Scientist: The target is an Hpt domain-containing protein from Sphingorhabdus sp., with this sequence: MPNVLTTDKDVLLQAIKDHSEAEEHSSRADDVTDSKTQRSAQRLAERIPAYLENCSHNVTIMQEALDRADFEAVAILGHNLRGSGGAFGFQAITDFGAGLELASEDNDLEKARTLLRALSSYLKGIEIPA

The starting minibinder is: SRRRRRRRENRRRRRRLLRRVRRLIERLFDYAERHADKPMSKRRKETLVELLRKLVDLFDYIKSVNDNEEFYETADIMFDIYEEAVEIFRAR

A model of the two together, with the target as the first chain:
Amino acid sequence: MPNVLTTDKDVLLQAIKDHSEAEEHSSRADDVTDSKTQRSAQRLAERIPAYLENCSHNVTIMQEALDRADFEAVAILGHNLRGSGGAFGFQAITDFGAGLELASEDNDLEKARTLLRALSSYLKGIEIPA
Amino acid sequence: SRRRRRRRENRRRRRRLLRRVRRLIERLFDYAERHADKPMSKRRKETLVELLRKLVDLFDYIKSVNDNEEFYETADIMFDIYEEAVEIFRAR
Repeated sequence: MPNVLTTDKDVLLQAIKDHSEAEEHSSRADDVTDSKTQRSAQRLAERIPAYLENCSHNVTIMQEALDRADFEAVAILGHNLRGSGGAFGFQAITDFGAGLELASEDNDLEKARTLLRALSSYLKGIEIPA
Repeated sequence: SRRRRRRRENRRRRRRLLRRVRRLIERLFDYAERHADKPMSKRRKETLVELLRKLVDLFDYIKSVNDNEEFYETADIMFDIYEEAVEIFRAR
């Protein structure tokens, strides 16, 4: 995906324009807001097992792609990992995705392989025990 | 065959849903830009930024999801996030 949805929409509209944060607010309204955001967060957490399985599958696809020197495929999947890691609460996956994207842009086979092995080990470390 | 027709219909349905989700995200950012100067607590601002970030990240994710259940569930969660973000602007 080329557009990064328009450069993270101008860094999320400049973090909602800094100068507006010095205004009145209600603590009750803040409590309601937190409660509502917990619903979507809970729903995403419920999808984590399926998400991690998809990540493991993508590692395999990227390993096969590297055997063919297909850095474009690795860059695409790395980009997707970078985005999804943040959404599901796995900063490490985000970092691996970013690293894979950069290594692919440099056609750096050994760096990409090193990152994929580290990502694979990381995913095994967080899989649910029996 | 019926299986081939169902697959074509499913792909078209998913593409239409993706376009709808993209437009919904664009509308939310457009709305946020128009209301960026509105007074808002630091906590509500942080929550809003987090929700917008999640929508952007999930949009990248959902485009790569092959499994039907995961695709539609992810889209439905994104609609929840949209609603949550809109509520931040309503809450005073």

All structures and binding effects here are computed, not measured.

Does E33H+E70R weaken or strengthen the binder's predicted grip?

Colleague: It weakens it greatly. The binder's Glu70, in helix 3, forms a salt bridge with target Arg47 and rests against Ala50, whereas Arg70 only grazes target Ala50 and Asn54. Position 33, in helix 1, has no steady contact either way. Placing a positive charge near an arginine is the likelier cause, though the mutations are not separated. The starting design remains the baseline.

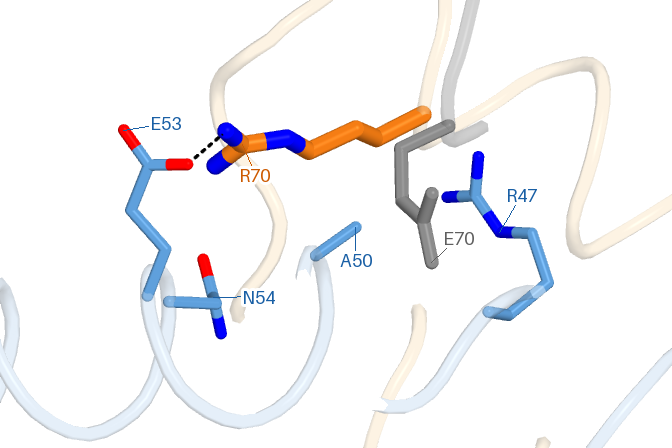
E70R near target Arg47, Ala50 and Asn54, with the old side chain gray, the new one orange and target residues blue. Each close-up shows one of several predicted models, with close polar atoms joined by dashes; some don't hold up in repeat predictions, and the text doesn't count them.

Scientist: Would you expect L58K+E70D to help the binder engage?

Colleague: No, it should hinder engagement severely, and no reliable bound arrangement emerges. The binder's Leu58, in helix 2, normally nestles against target Leu44, Ala87 and Phe88, a hydrophobic patch ill suited to lysine. Asp70 keeps its charge but has less reach toward target Arg47. Either could contribute.

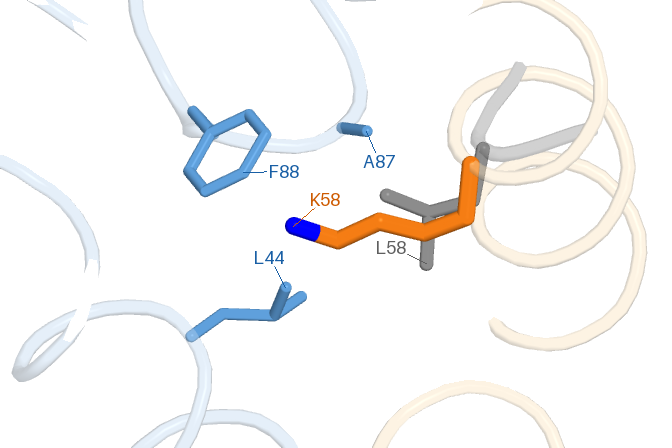
L58K overlaid on the baseline pose, with target Leu44, Ala87 and Phe88.

Scientist: Characterise the effect of D37N+E87M.

Colleague: Neutral: predicted binding is about the same. The binder's loop residue Asp37 hydrogen-bonds to target His19, and its Glu87, in helix 3, lies against target Lys36. Neither replacement keeps a steady contact, so these interactions appear dispensable. The baseline stays.

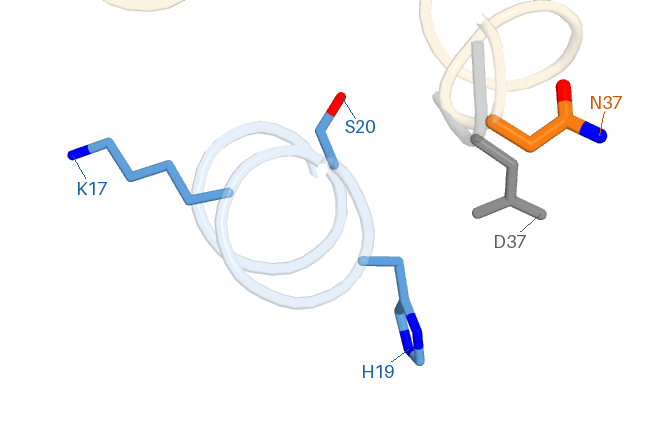
D37N beside target Lys17, His19 and Ser20.

Scientist: Is the E73P variant expected to keep, gain or lose binding?

Colleague: It is likely to lose a great deal, with no dependable pose. The binder's Glu73 pairs with target Arg43 and leans on Arg47. Proline removes those side-chain interactions and, lacking a backbone amide hydrogen, may also distort helix 3.

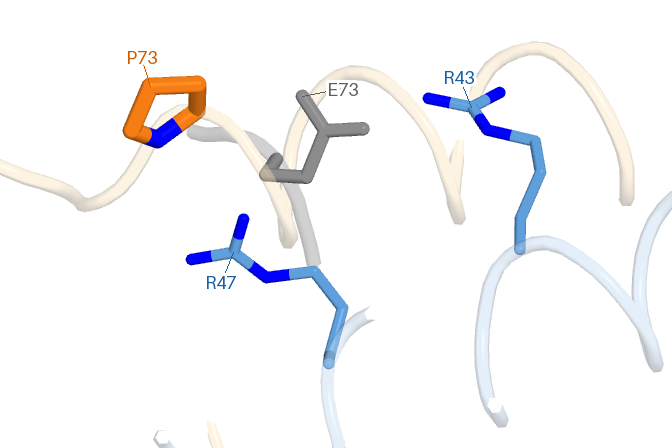
E73P overlaid on the baseline pose, with target Arg43 and Arg47.

Scientist: Does E33K+E69D weaken or strengthen the grip?

Colleague: Neither, the predicted grip is essentially unchanged. The binder's Lys33 brushes target Asp8 and Leu12, where glutamate had no steady partner. In helix 3, Asp69 gives up Glu69's faint contact with target Arg47. Both positions look peripheral, and neither mutation is kept.

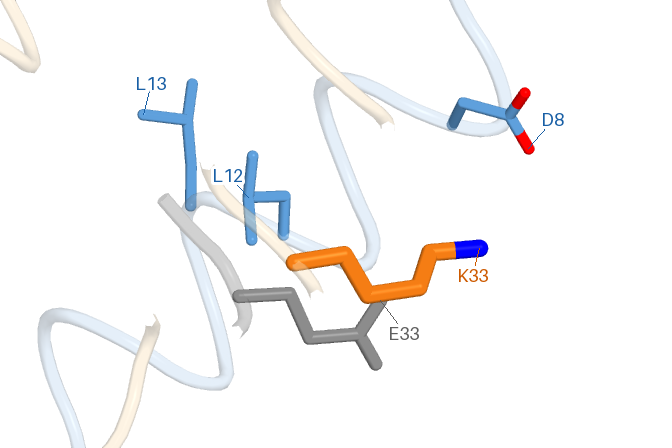
E33K near target Asp8, Leu12 and Leu13.

Scientist: Would you expect R44N to help?

Colleague: No, predicted engagement seems unaffected. The binder's Arg44, early in helix 2, lies against target Asp30, while the shorter Asn44 just reaches Thr33. Neighbouring binder residues Ser41 and Arg43 also let go of this acidic stretch, which suggests it contributes little here.

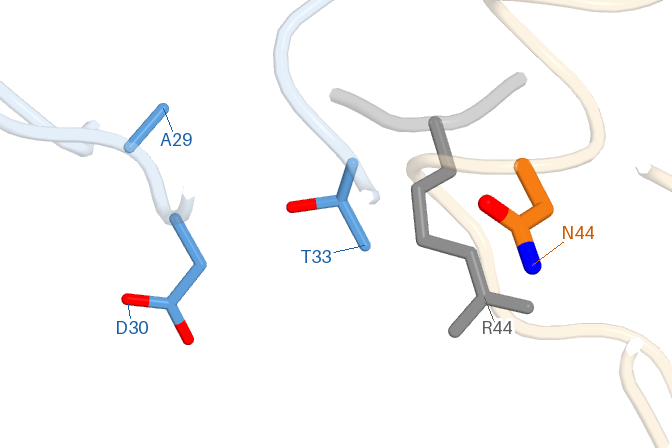
R44N beside target Ala29, Asp30 and Thr33.

Scientist: What is the effect of D57S?

Colleague: Favourable: predicted binding improves. The binder's Asp57, in helix 2, simply rests on target Gly83. Ser57 hydrogen-bonds to the backbone of target Gly83, Ser84 and Ala87, and fits against Ala87. Glycines leave backbone accessible, and a small, neutral hydroxyl probably suits that surface better than a carboxylate. The binder's Asp60 and Ser64 also gain contacts, with target Gly83 and Asn54 respectively, although a few are lost elsewhere. This variant becomes the baseline.

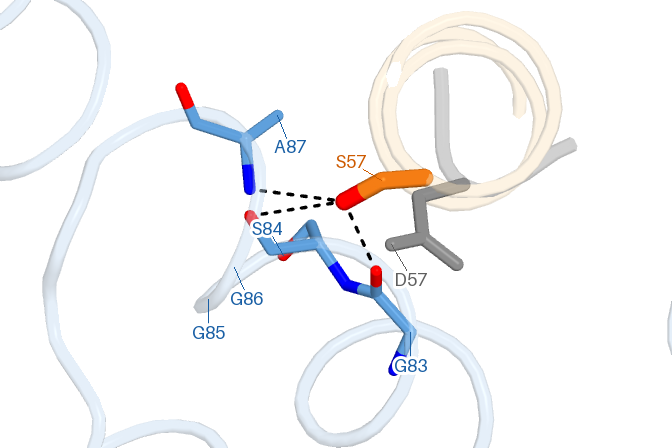
D57S against the target stretch from Gly83 to Ala87.

Scientist: Should A36L+E84Q keep, gain or lose binding?

Colleague: It is likely to gain. In the binder's loop, Leu36 reaches target Ile16, making a hydrophobic contact that alanine lacked. In helix 3, Gln84 retains Glu84's contact with target Lys36 and hydrogen bond to Ser40, and adds bonds to the side chain and backbone of Thr37. An amide can both donate and accept hydrogen bonds, which may suit these hydroxyl-bearing residues. Neither mutation can be credited alone, and both join D57S in the baseline.

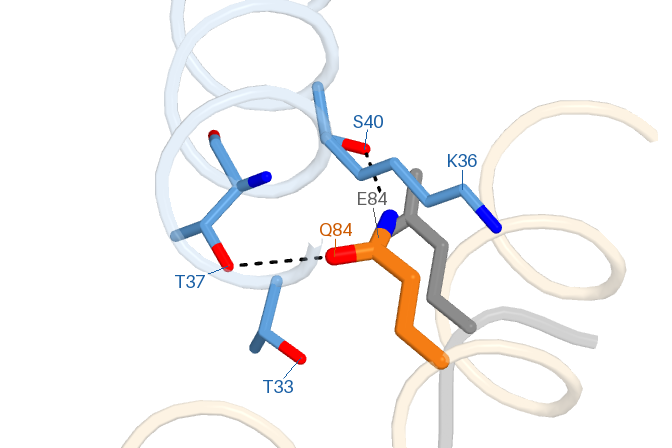
E84Q among target Thr33, Lys36, Thr37 and Ser40.

Scientist: On this baseline, does E33K alone weaken or strengthen the grip?

Colleague: Neither, by prediction. The binder's Glu33 now rests on target Leu12, and lysine loses that contact while binder Lys45 picks one up with target His19. Charge at position 33 seems to matter little, so Glu33 stays.

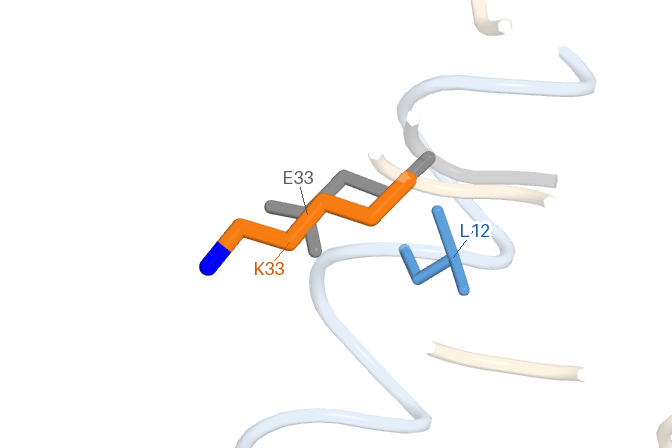
E33K near target Leu12.

Scientist: Would you expect E26D+E46R to help?

Colleague: No, modelled engagement is much the same. Neither binder glutamate, in helices 1 and 2, has a steady partner. Asp26 merely skims target Leu5, and Arg46 skims His19. The binder's Glu33, Val49 and Leu52 lose contact with target Leu12, Lys17 and Leu13 at no evident cost.

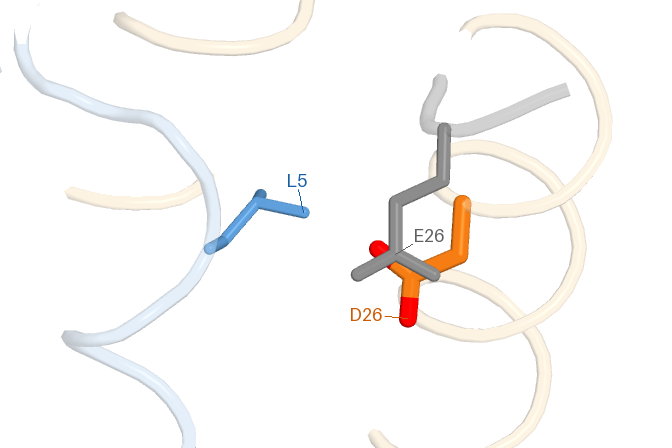
E26D near target Leu5.

Scientist: Characterise M40I+K42R.

Colleague: Neutral: computed binding is essentially unaltered. The binder's Met40, in the loop, and Lys42, at the start of helix 2, only graze target Ala22. Ile40 has no steady contact and Arg42 brushes target Ser20. These conservative swaps beside a target loop seem to offer little, and the baseline holds.

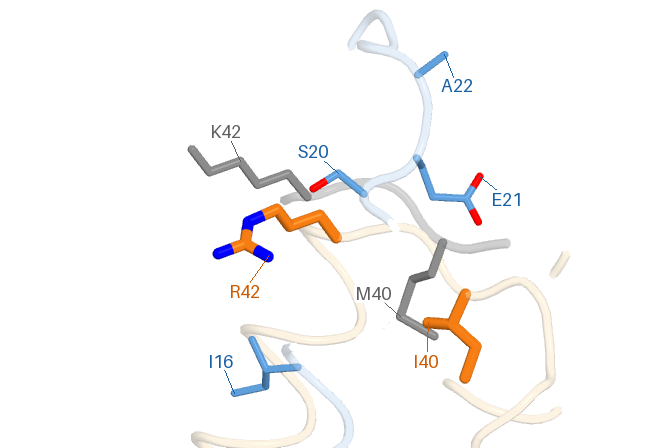
M40I and K42R near target Ile16, Ser20, Glu21 and Ala22.

Scientist: Is L58K by itself expected to keep, gain or lose binding?

Colleague: It is predicted to lose heavily, again without a credible pose. With the binder's Glu70 intact, this shows that replacing Leu58 with lysine is enough. The likely reason is the loss of hydrophobic packing against target Leu44, Ala87 and Phe88, plus the cost of burying a charge there.

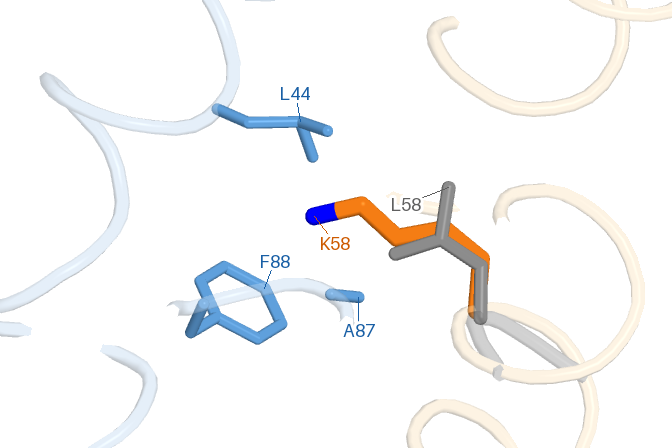
L58K superimposed on the baseline pose beside target Leu44, Ala87 and Phe88.

Scientist: Does E33F+V56H weaken or strengthen the grip?

Colleague: Neither, the modelled grip hardly moves. The binder's Phe33 trades target Leu12 for Met1. In helix 2, Val56 touches target Lys9; His56 keeps that contact, adds Val4 and Leu5, and hydrogen-bonds to Val4's backbone. The target's N-terminal end may be too mobile to reward extra contacts, so neither mutation is kept.

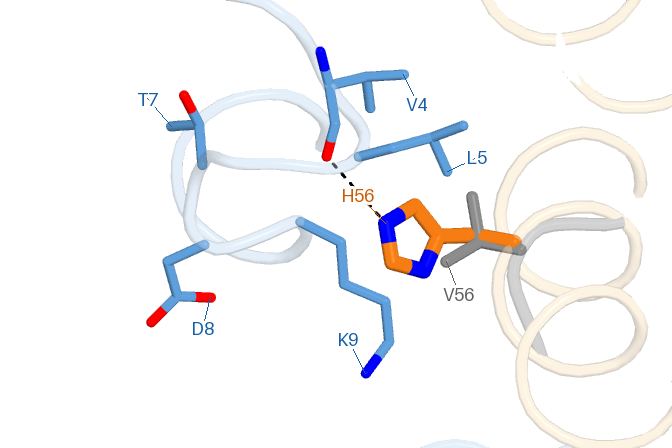
V56H beside target Val4, Leu5 and Lys9.

Scientist: Would you expect N10L+E46R to help?

Colleague: No, engagement should be about the same. Binder positions 10, in helix 1, and 46 make no steady target contact before or after, so their new chemistry has no obvious partner.

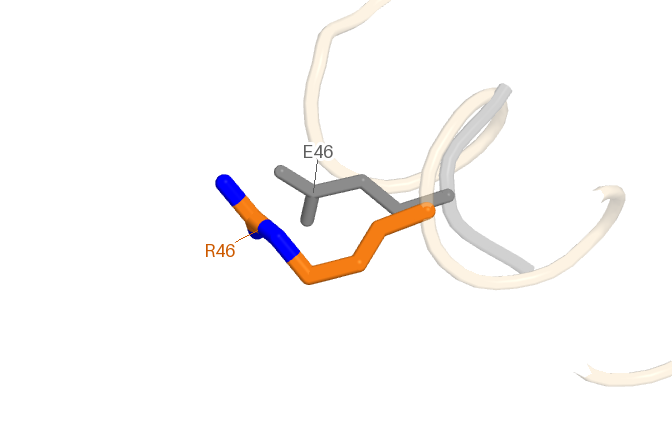
E46R, with no target residue close enough to be drawn.

Scientist: What is the effect of K42R+E73K?

Colleague: Neutral: predicted binding is roughly unchanged. The binder's Arg42 again just brushes target Ser20. Lys73 forfeits the salt bridge to target Arg43 and puts a like charge near Arg47, so the contacts do not explain the tolerance. It does suggest that proline's harm at position 73 comes from the backbone more than from the lost charge, although the baselines differ. Both mutations are set aside.

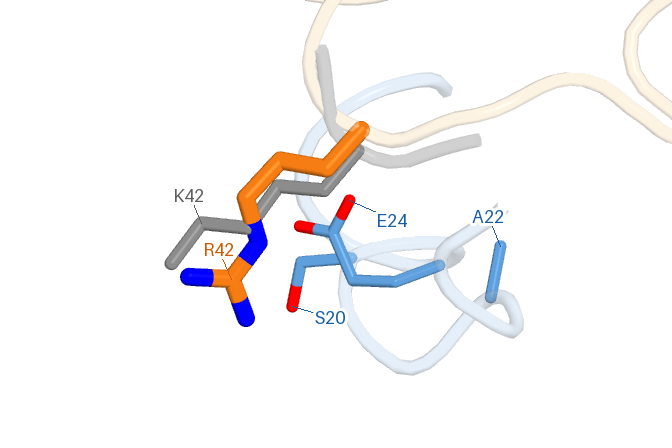
K42R near target Ser20, Ala22 and Glu24.

Scientist: Should L52F+S57R keep, gain or lose binding?

Colleague: It is likely to lose a great deal. In binder helix 2, Phe52 lies on target Leu12 where leucine met Leu13. Arg57 lies across target Gly83, Gly86 and Ala87 without any of serine's backbone hydrogen bonds. The binder's Lys63, Asp80 and Gln84 lose hydrogen bonds too. Bulk at position 57 plausibly disturbs the close fit, but Phe52 may share the blame.

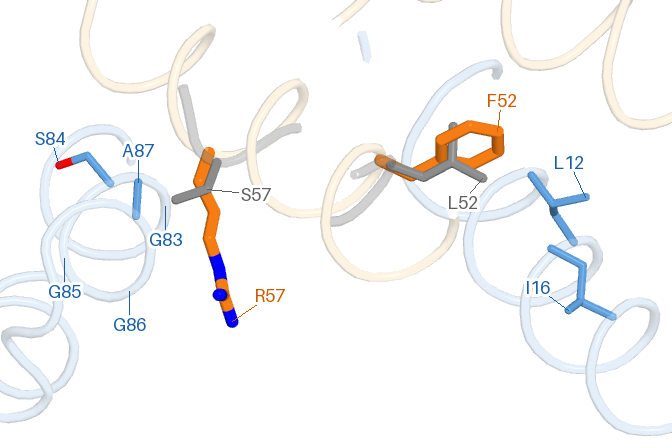
L52F and S57R with target Leu12, Ile16 and the stretch from Gly83 to Ala87.

Scientist: Does D60Y+K63L weaken or strengthen the grip?

Colleague: Neither, the predicted grip is about level. Late in binder helix 2, Tyr60 keeps aspartate's contacts with target Asn80 and Gly83, adds Leu5, His79 and Ser84, and hydrogen-bonds to Leu5's backbone. However, Leu63 drops lysine's hydrogen bond to target Asn80 and touches Asn3 instead, while binder Ser57 loses its bonds to target Ser84 and Ala87. Gains and losses may cancel, and the baseline stands.

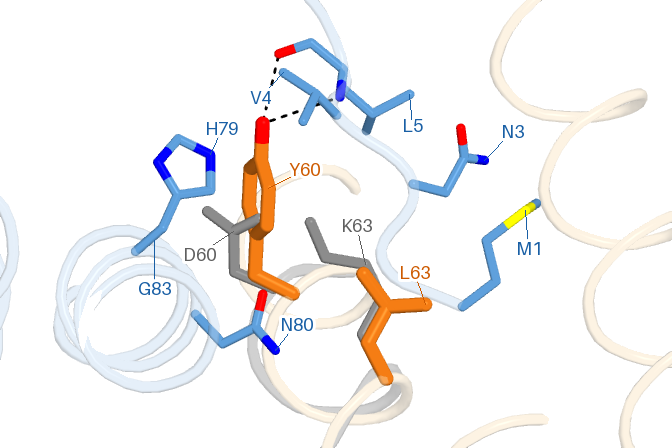
D60Y and K63L near target Asn3, Leu5, His79, Asn80 and Gly83.

Scientist: Would you expect R53E+D80Q to help?

Colleague: No, predicted engagement seems unaffected. In binder helix 2, Arg53 sits near the like charge of target Lys17, and Glu53 turns that into a salt bridge while touching Leu13. In helix 3, Asp80 hydrogen-bonds to target Ser40 and forms a salt bridge with Arg43; Gln80 only rests on Ser40 and hydrogen-bonds to Arg43. The binder's Gln84 also loses its bonds to target Thr37. One charge pair is gained and another lost, perhaps offsetting each other, and neither mutation is kept.

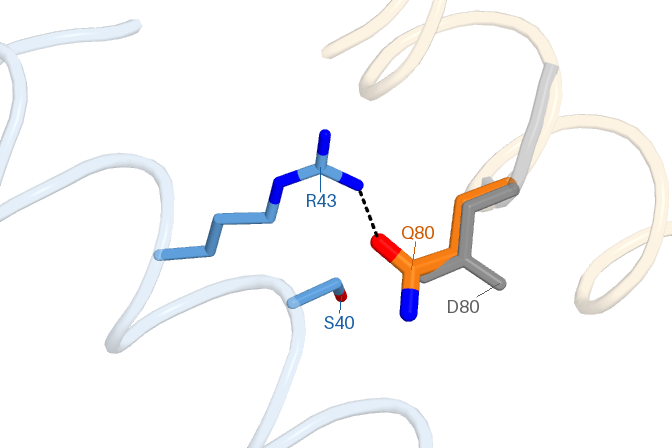
D80Q beside target Ser40 and Arg43.

Scientist: Which design is best overall?

Colleague: The one carrying A36L+D57S+E84Q, which is predicted to bind far better than the start and has a confidently modelled interface.

Its sequence is: SRRRRRRRENRRRRRRLLRRVRRLIERLFDYAERHLDKPMSKRRKETLVELLRKLVSLFDYIKSVNDNEEFYETADIMFDIYEQAVEIFRAR

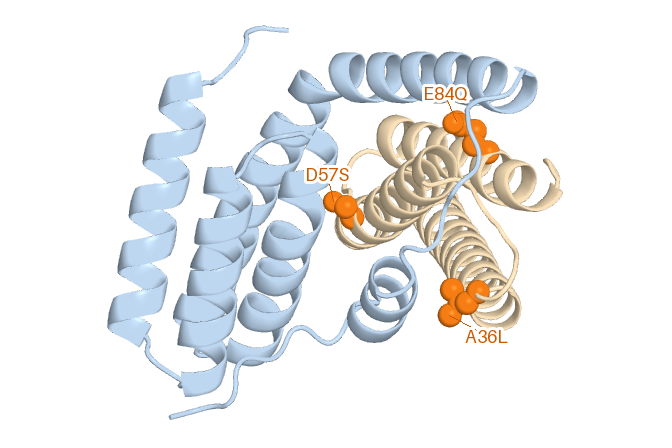
The whole final complex, with the target pale blue, the binder pale orange and side chains that differ from the start as orange spheres.

Scientist: What does this target want from a binder?

Colleague: The predictions favour a hydrophobic residue at binder position 58, against target Leu44, Ala87 and Phe88, with binder Tyr61 alongside on Tyr51 and Phe88. At position 57 they favour a small hydrogen-bonding side chain, serine, to meet the target backbone at Gly83, Ser84 and Ala87. They also favour, as a pair, leucine at 36 against target Ile16 and glutamine at 84 facing target Thr37 and Ser40.

Binder helix 3 presents acidic residues to target Arg43 and Arg47. Glu70 looks worth keeping, though it is never changed alone, while Glu73 tolerates lysine.

The predictions argue against lysine at 58 and proline at 73 and, less certainly, against arginine at 57 or 70. Extra contacts with the target's N-terminal end, or light ones with its loop around His19 to Ala22, bring no clear computed gain.